A binder for this site has to satisfy opposite charges and nonpolar surface at the same time. Arginines, acidic side chains and histidines lie among phenylalanines and leucines on a largely helical face, and any charge the binder buries there needs a partner to repay the loss of water. The target is a VapC family toxin, or possibly one domain of it, from a type II toxin-antitoxin system of an unclassified Microbacterium.

Target sequence: MIVFDAGVLIAFFDPHDAFHAAANDFIDEHEHAEFVASVLTVSEALVRPAANGRAGTLKAGLDRLGLLRIDVGEEDIVPLAEVRAATRLRMPDALVLLGAERHGAELVTTDEVLARAAAERGVTAHVLAAV

Starting antibody Fv: VH: QVQLQESGPGLVAPSQSLSITCTVSGFSLRFSDVNWVRQPPGKGLEWLGMISRSDIIVYNSALKSRLSISKDNSKSQVFLKMNSLHTDDTARYYCARDHGFIMAYWGQGTTVTVSS VL: DIVLTQSPASLSASVGETVTITCRASGNIDSWLAWYQQKQGKSPQLLVYYADYLADGVPSRFSGSGSGTQYSLKINSLQPDDFGSYYCQHNFYYSTFGGGTKLEIK

Backbone model:
Amino acid sequence: MIVFDAGVLIAFFDPHDAFHAAANDFIDEHEHAEFVASVLTVSEALVRPAANGRAGTLKAGLDRLGLLRIDVGEEDIVPLAEVRAATRLRMPDALVLLGAERHGAELVTTDEVLARAAAERGVTAHVLAAV
Amino acid sequence: QVQLQESGPGLVAPSQSLSITCTVSGFSLRFSDVNWVRQPPGKGLEWLGMISRSDIIVYNSALKSRLSISKDNSKSQVFLKMNSLHTDDTARYYCARDHGFIMAYWGQGTTVTVSS
Amino acid sequence: DIVLTQSPASLSASVGETVTITCRASGNIDSWLAWYQQKQGKSPQLLVYYADYLADGVPSRFSGSGSGTQYSLKINSLQPDDFGSYYCQHNFYYSTFGGGTKLEIK
């Protein structure tokens, strides 16, 4: 199981994004893995597409890839606050890291700060390199 | 080596059903999508639909009521069924591998003639 | 649904000329656009994907360009082997093809 951050999803949606090739290579190299993202992470990645009327189409593209969703609920309130307090991550990044911790998963990101915080907490983080 | 091969009935009567099998090799249907495309004689390419590696099925909206796509991952086969055939359904039918939204590998196609 | 309008429908040109084929989408397709070549009696062959990436083995005299709703395929220094039909395709959640362009060599 591999948790995606919003930066990786954004890179996947845009063929000319600096991380687009790396995101596709990662998916191809890990084709046997379950790919997941929080519903809030997916929403974050769709903000700009939504402004252009494309959010529904791009969400359907994620369904076609088999990207599973992690719901956010009451049980996440205290753990999310604890992860953010310990790591000083922005709330969206703390949510990605919590998802990986709670599910015993790895994560993939374009953000070195998130990757370092994950490693310090015993989570395998894959950092994508721009082309 | 990635390969796709279509197998169909050749000649079918109007109002009957068409069934075509796409047999694939060199890749797994668990990790790639397969599309169906047809081409009437002397005309352009028309997308019919696809089945994803995650079992999502999408159809051409104009043909949706007559189409059915399924697969058997263990047999490496994808199936196309089209009901209520017309003579206008005479075409060459292709299956194609879709990986990362890129359709680089196509079968040879199989010709289906709908005629009395 | 996205509709692709391809032009011209047919084109005649001499060897060595440069030709351009255009594809217009009815809405923004975010460069999810491919180009295919099809020779008489053969399956389509991928030329360009993601609007401007050449497929493996495609000569560099082919190039794709465009963004949003306007896309083009350019063939520099036309060769006899370039005769055939050309199709644009939008492919993401669902797929659709342009009407095609028949390129005839004089």
């Amino acid at each position: 199981m591999i948790v995606f951050d919003a930066g990786v999803l954004i890179a996947f949606f845009d063929p000319h994004d600096a991380f687009h090739a790396a995101a596709n290579d990662f998916i191809d190299e890990h084709e046997h893995a379950e790919f997941v993202a929080s519903v809030l992470t997916v929403s974050e990645a769709l903000v700009r597409p939504a402004a252009n009327g494309r959010a529904g189409t791009l969400k359907a593209g994620l369904d076609r890839l088999g990207l599973l969703r992690i719901d956010v609920g009451e049980e996440d309130i205290v753990p999310l606050a604890e992860v953010r307090a310990a790591t000083r991550l922005r709330m969206p990044d703390a949510l990605v890291l919590l998802g990986a911790e709670r599910h015993g998963a790895e994560l993939v990101t374009t953000d070195e700060v998130l990757a370092r915080a994950a490693a310090e907490r015993g989570v395998t983080a894959h950092v994508l390199a721009a082309v | 080596q990635v390969q796709l091969q279509e197998s169909g009935p050749g000649l079918v009567a109007p109002s009957q059903s068409l069934s075509i099998t796409c047999t694939v090799s060199g890749f797994s249907l668990r990790f790639s999508d397969v599309n169906w495309v047809r081409q009437p004689p002397g005309k352009g390419l028309e997308w019919l639909g696809m089945i994803s590696r995650s079992d999502i099925i999408v159809y051409n909206s104009a043909l949706k009521s007559r189409l059915s796509i399924s697969k058997d991952n263990s047999k490496s086969q994808v199936f196309l069924k089209m009901n209520s055939l017309h003579t206008d359904d005479t075409a060459r039918y292709y299956c194609a591998r879709d990986h990362g939204f890129i359709m680089a590998y196509w079968g040879q196609g199989t010709t289906v003639t709908v005629s009395s | 649904d996205i509709v692709l309008t391809q032009s011209p429908a047919s084109l005649s040109a001499s060897v060595g000329e440069t030709v351009t084929i255009t594809c217009r989408a009815s809405g923004n397709i975010d460069s999810w656009l491919a180009w295919y070549q099809q020779k008489q009696g053969k399956s389509p062959q991928l030329l360009v994907y993601y609007a401007d990436y050449l497929a493996d083995g495609v000569p560099s005299r082919f190039s794709g360009s465009g963004s949003g709703t306007q896309y083009s395929l350019k063939i520099n220094s036309l060769q006899p082997d370039d005769f055939g039909s050309y199709y644009c395709q939008h492919n993401f959640y669902y797929s659709t093809f342009g009407g095609g362009t028949k390129l005839e060599i004089k």

All structures and binding effects described here come from computation, not from experiments. Numbering runs sequentially along each chain, rather than by an antibody scheme. Binder residues carry a VH or VL label, and all others belong to the target. Each round is compared with the working design, the best one so far.

## Round 1: VH Ser52

VH Ser52, in CDR-H2, only grazes Arg64 and is changed to Asp. The variant ranks far lower, with no reliable pose, and is dropped. An acid beside an arginine looks attractive, but VH Asp33 and VH Asp98 already form salt bridges with Arg64. Another carboxylate, also near the target's Asp63, may overload the area with negative charge.

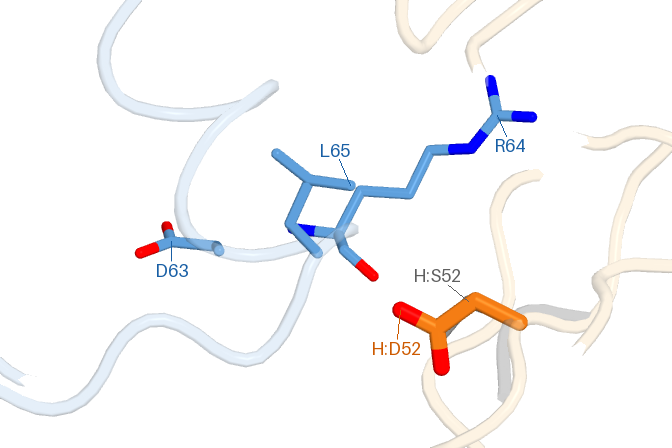
VH Ser52 to Asp, overlaid on the earlier pose near Asp63, Arg64 and Leu65, with the old side chain gray, the new one orange and target residues blue. Throughout, dashed lines are the polar contacts of just the one model drawn; the description keeps to bonds found in a majority of the models.

## Round 2: VH Asp98

The substitution VH Asp98 to Glu lengthens a CDR-H3 side chain that pairs with Arg64. This is a poorer predicted binder, so Asp stays. No dependable pose emerges, but since the charge is unchanged, the extra methylene probably misplaces the carboxylate.

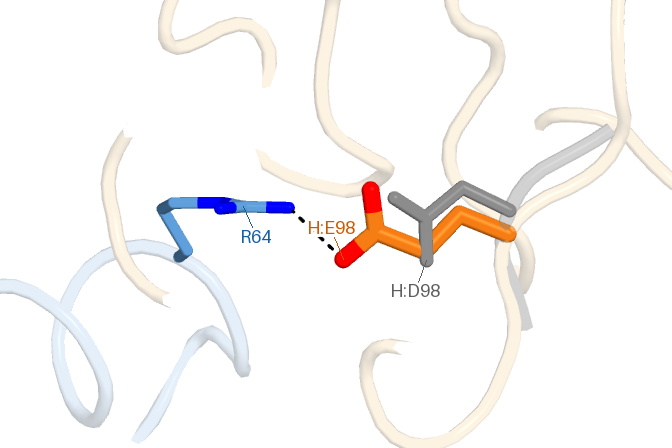
VH Asp98 to Glu, shown with Arg64.

## Round 3: VH Phe101

VH Phe101 rests against Phe12 and Arg64, and here it becomes Val. The design falls far down the ranking, its placement is uncertain, and Phe is retained. Valine is hydrophobic too, but it likely lacks the reach and flat face needed to cover both target side chains.

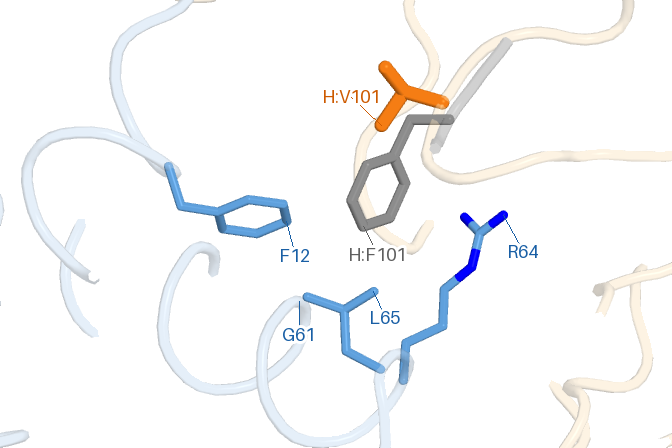
VH Phe101 to Val, superimposed on the earlier pose among Phe12, Gly61, Arg64 and Leu65.

## Round 4: VL Ser31

VL Ser31 to Thr adds a methyl group to a CDR-L1 residue at the fringe of Pro15 and His16. The ranking is essentially unchanged, and Ser remains. The threonine lies against His16 and hydrogen-bonds to it, and VL Tyr50 and VL Tyr53 also engage His16. However, VL Tyr53 loses its hydrogen bond to the Pro15 backbone, so gains and losses may cancel.

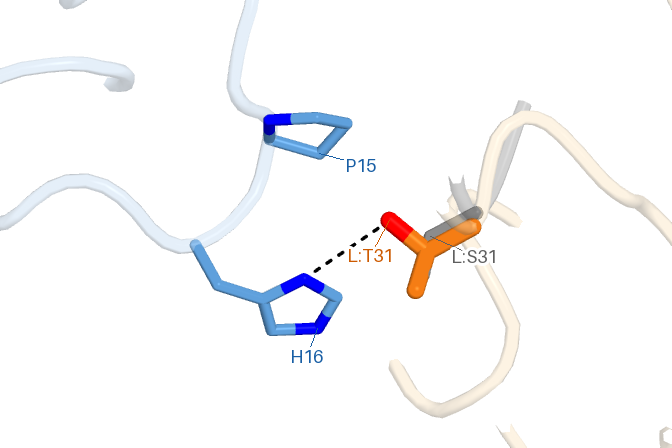
VL Ser31 to Thr, beside Pro15 and His16.

## Round 5: VL Asn91 and VL Phe92

CDR-L3 receives VL Asn91 to Asp together with VL Phe92 to Glu. The asparagine scarcely reaches Arg64, while the phenylalanine covers Thr57, Leu58 and Gly61 and hydrogen-bonds to Arg64 through its backbone. Predicted binding is far poorer, and both are discarded. With no trustworthy pose, the cause is open: charge on an uncharged patch or excess acid around Arg64 could each contribute.

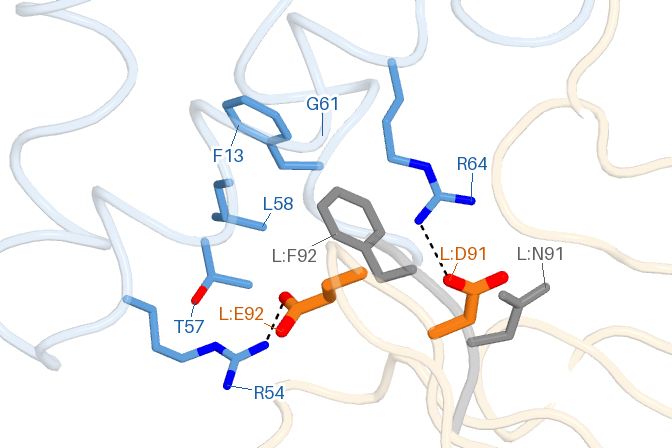
VL Asn91 to Asp and VL Phe92 to Glu, with Phe13, Arg54, Thr57, Leu58, Gly61 and Arg64.

## Round 6: VH Phe31 and VH His99

This round combines VH Phe31 to Tyr, where the ring leans on Glu31 and His32, with VH His99 to Lys, where the histidine hydrogen-bonds to Asp28. The pair ranks higher and enters the working design. The tyrosine keeps the old ring's contacts, and the lysine lies along Asp28 and forms salt bridges with Asp28 and Glu31. At Arg54, VL Asp30 nestles closer while VL Asn28 loses a backbone hydrogen bond. A positive charge on an acidic patch is a plausible reason for the gain, though neither substitution is tested alone.

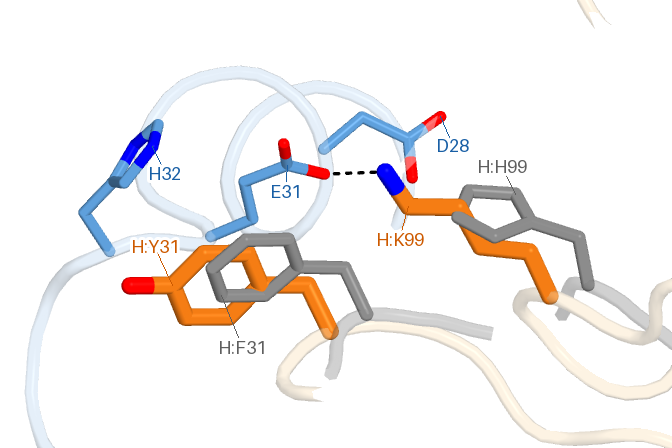
VH Phe31 to Tyr and VH His99 to Lys, facing Asp28, Glu31 and His32.

## Round 7: VH Ile56 and VL Tyr50

VH Ile56 to Arg is paired with VL Tyr50 to Ser. The isoleucine sits against Asp63, and the tyrosine spans Pro15 and His20 and hydrogen-bonds to Asn24. The result is a much poorer predicted binder with no well-defined pose, and neither is kept. Serine cannot replace the ring's surface, which may explain the drop, but the arginine could also be responsible.

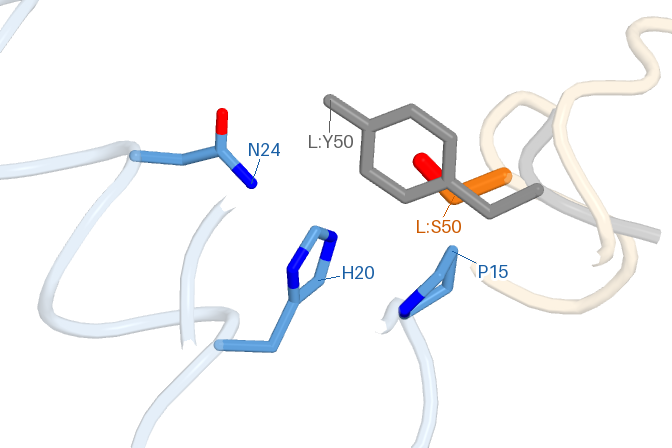
VL Tyr50 to Ser, near Pro15, His20 and Asn24.

## Round 8: VH Ser52

VH Ser52 to Ala removes the hydroxyl from a residue in marginal contact with Arg64. The variant is a better predicted binder and becomes the working design. Alanine now sits against Arg64. VH Arg53 gains a hydrogen bond to the Leu65 backbone, VL Tyr50 gains one to His20, and VL Asn28 recovers its bond to Arg54. Given the result with Asp, this spot seems to prefer a small nonpolar group, which costs little to bury.

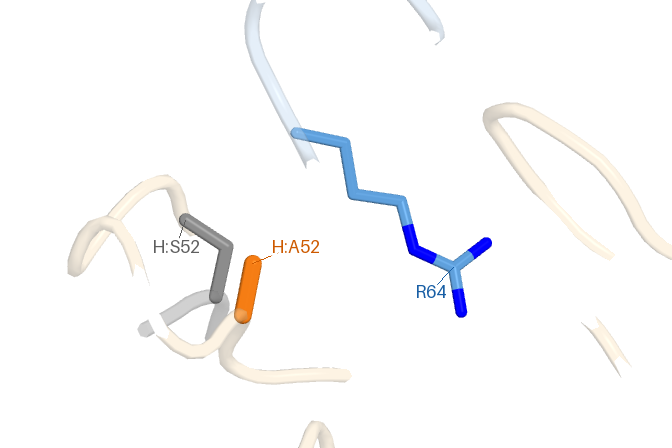
VH Ser52 to Ala, next to Arg64.

## Round 9: VH Ala52 and VL Phe92

VH Ala52 to Val enlarges that contact with Arg64, while VL Phe92 to Asn replaces the ring over Thr57, Leu58 and Gly61. Together they rank far lower and are set aside. Valine still meets Arg64. Asparagine keeps the backbone bond to Arg64 and adds one to the Thr57 backbone, but gives up the ring's packing. VH Arg53 and VH Ser54 lose hydrogen bonds to the Leu65 and Arg64 backbone, and VH Lys99 parts from Glu31. Crowding by valine, loss of the ring, or both could be at work.

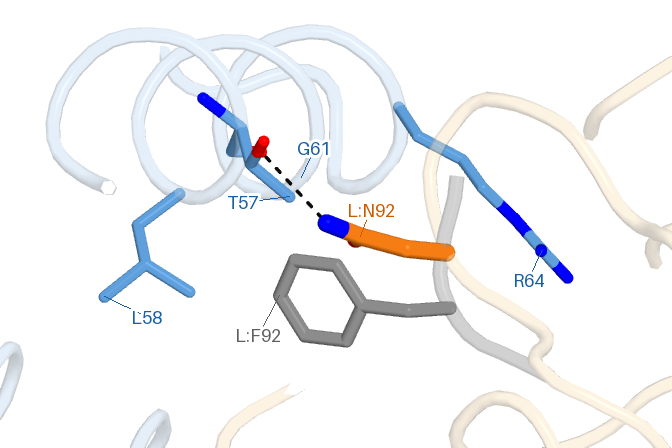
VL Phe92 to Asn, with Thr57, Leu58, Gly61 and Arg64.

## Round 10: VH Gly100

VH Gly100 to His puts a side chain on a CDR-H3 position that just brushes Asn24. This design ranks far higher and is carried forward. Histidine fits against Asn24, Ile27 and Asp28, hydrogen-bonding to Asn24 and Asp28. VL Tyr50 also bonds to Asn24 and VL Tyr93 reaches Arg64, while VH Lys99 loses its packing on Asp28 but keeps its salt bridges. The imidazole apparently fills vacant space while satisfying the polar groups around it.

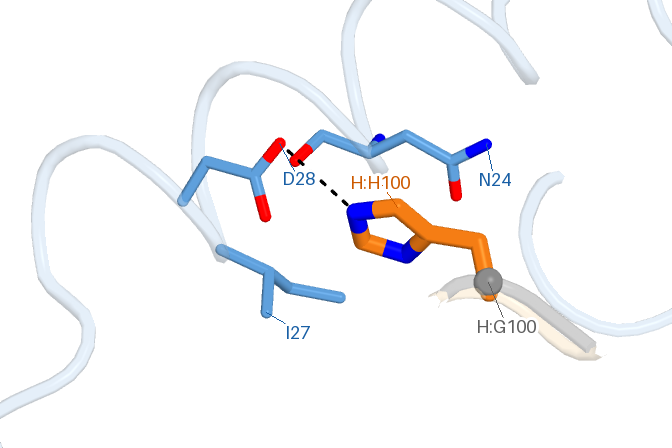
VH Gly100 to His, alongside Asn24, Ile27 and Asp28.

## Round 11: VL Ser31 and VL Tyr50

The substitutions are VL Ser31 to Arg and VL Tyr50 to Lys. The serine hardly contacts Pro15 and His16. The tyrosine lies on Pro15 and His20, with hydrogen bonds to His20, Asn24 and, from its backbone, His16. Predicted binding is much poorer, so the working design stands. Arginine contacts and bonds to His16, and lysine preserves the Pro15 and His20 contacts, but the tyrosine's bonds to His16 and Asn24 vanish. VH Ala52 and VL Tyr93 also slip off Arg64. A flexible chain may be a poor stand-in for the ring, or added positive charge may be unwelcome here.

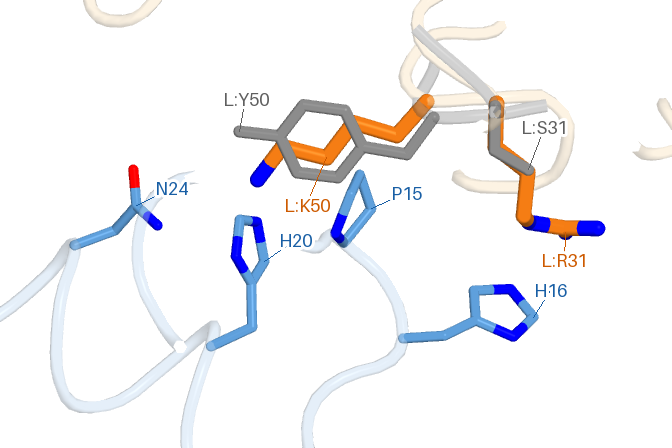
VL Ser31 to Arg and VL Tyr50 to Lys, around Pro15, His16, His20 and Asn24.

## Round 12: VL Asp52

VL Asp52, in CDR-L2, touches His16 and hydrogen-bonds to it, and is shortened to Ser. The two designs rank about level, and Asp is kept. Serine makes almost no contact with His16, which suggests that the original bond adds little, perhaps because water serves equally well.

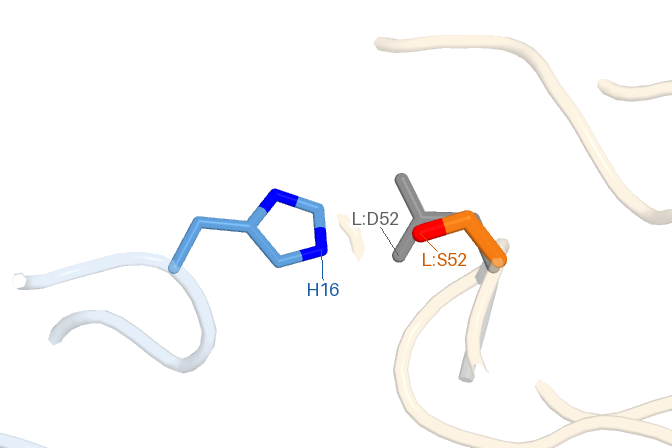
VL Asp52 to Ser, beside His16.

## Round 13: VH His100 and VL Asp52

VH His100 to Tyr alters the residue set against Asn24, Ile27 and Asp28, and VL Asp52 to Ser again trims the His16 partner. The combination ranks far lower and is not adopted. Tyrosine contacts Ile27 and bonds to the side chain and backbone of Asp28, but loses Asn24. The serine again retreats from His16, and VL Tyr50 loses its bonds to His16 and His20. Because the serine alone was neutral, the tyrosine is the likely cause, perhaps being too long for the space histidine fills.

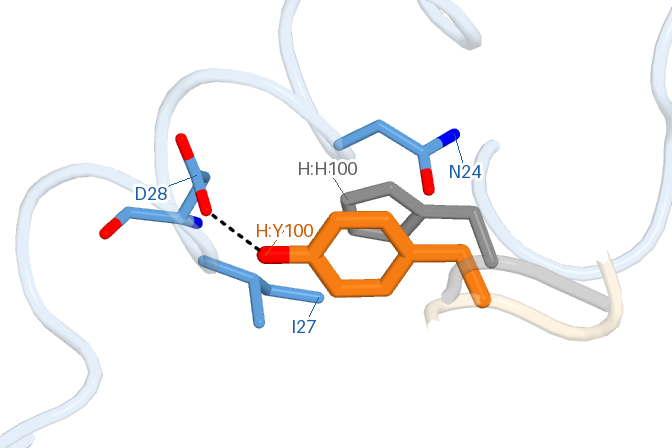
VH His100 to Tyr, with Asn24, Ile27 and Asp28.

## Round 14: VH Asp33

VH Asp33 to Lys reverses the charge of a CDR-H1 residue salt-bridged to Arg64. The variant is a far poorer predicted binder, and Asp stays. Lysine still touches Arg64, but the salt bridge is gone, VH Arg53 leaves Leu65, and VH Ser54 loses its bond to the Asp63 backbone. A new hydrogen bond from VL Asn91 to Arg64 evidently cannot offset setting like charges side by side.

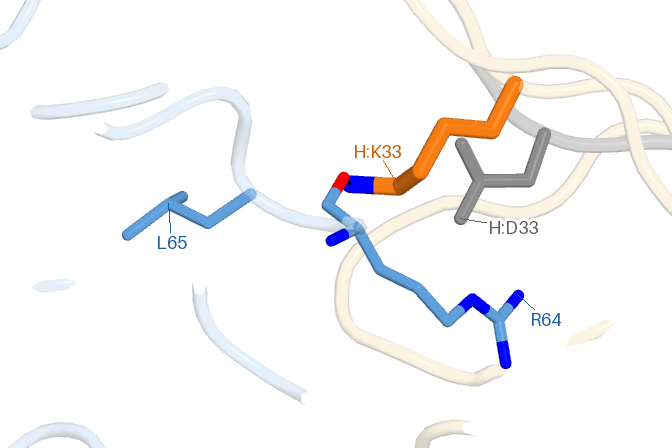
VH Asp33 to Lys, near Arg64 and Leu65.

## What this target wants

The best design is the one from round 10, carrying VH Phe31 to Tyr, VH Ser52 to Ala, VH His99 to Lys and VH Gly100 to His. It ranks far higher than the start, and its interface is predicted with confidence.

Final sequences: VH: QVQLQESGPGLVAPSQSLSITCTVSGFSLRYSDVNWVRQPPGKGLEWLGMIARSDIIVYNSALKSRLSISKDNSKSQVFLKMNSLHTDDTARYYCARDKHFIMAYWGQGTTVTVSS VL: DIVLTQSPASLSASVGETVTITCRASGNIDSWLAWYQQKQGKSPQLLVYYADYLADGVPSRFSGSGSGTQYSLKINSLQPDDFGSYYCQHNFYYSTFGGGTKLEIK

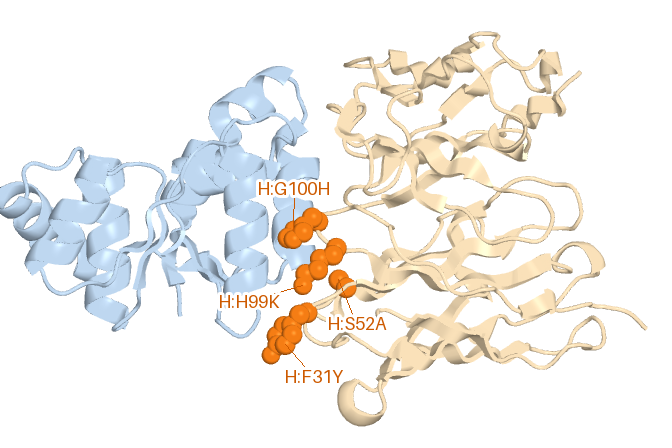
The whole final complex, with the target pale blue, the binder pale orange and side chains that differ from the start as orange spheres.

The predictions favor building around Arg64, with aspartates at VH 33 and VH 98, a small nonpolar side chain at VH 52, and an aromatic ring at VH 101 that also meets Phe12. Along Asn24, Ile27 and Asp28, they favor a compact hydrogen-bonding ring, histidine, at VH 100. Lysine at VH 99 appears to suit Asp28 and Glu31, though it is only seen together with VH Tyr31.

VL Tyr50 over Pro15 and His20, and VL Phe92 over Thr57, Leu58 and Gly61, look worth preserving, although their replacements always come with a second substitution. The His16 edge seems more tolerant, accepting Thr at VL 31 or Ser at VL 52 without predicted gain. The predictions disfavor extra acids crowded around Arg64, lengthening or reversing its acidic partners, shrinking the ring at VH 101, and enlarging the one at VH 100.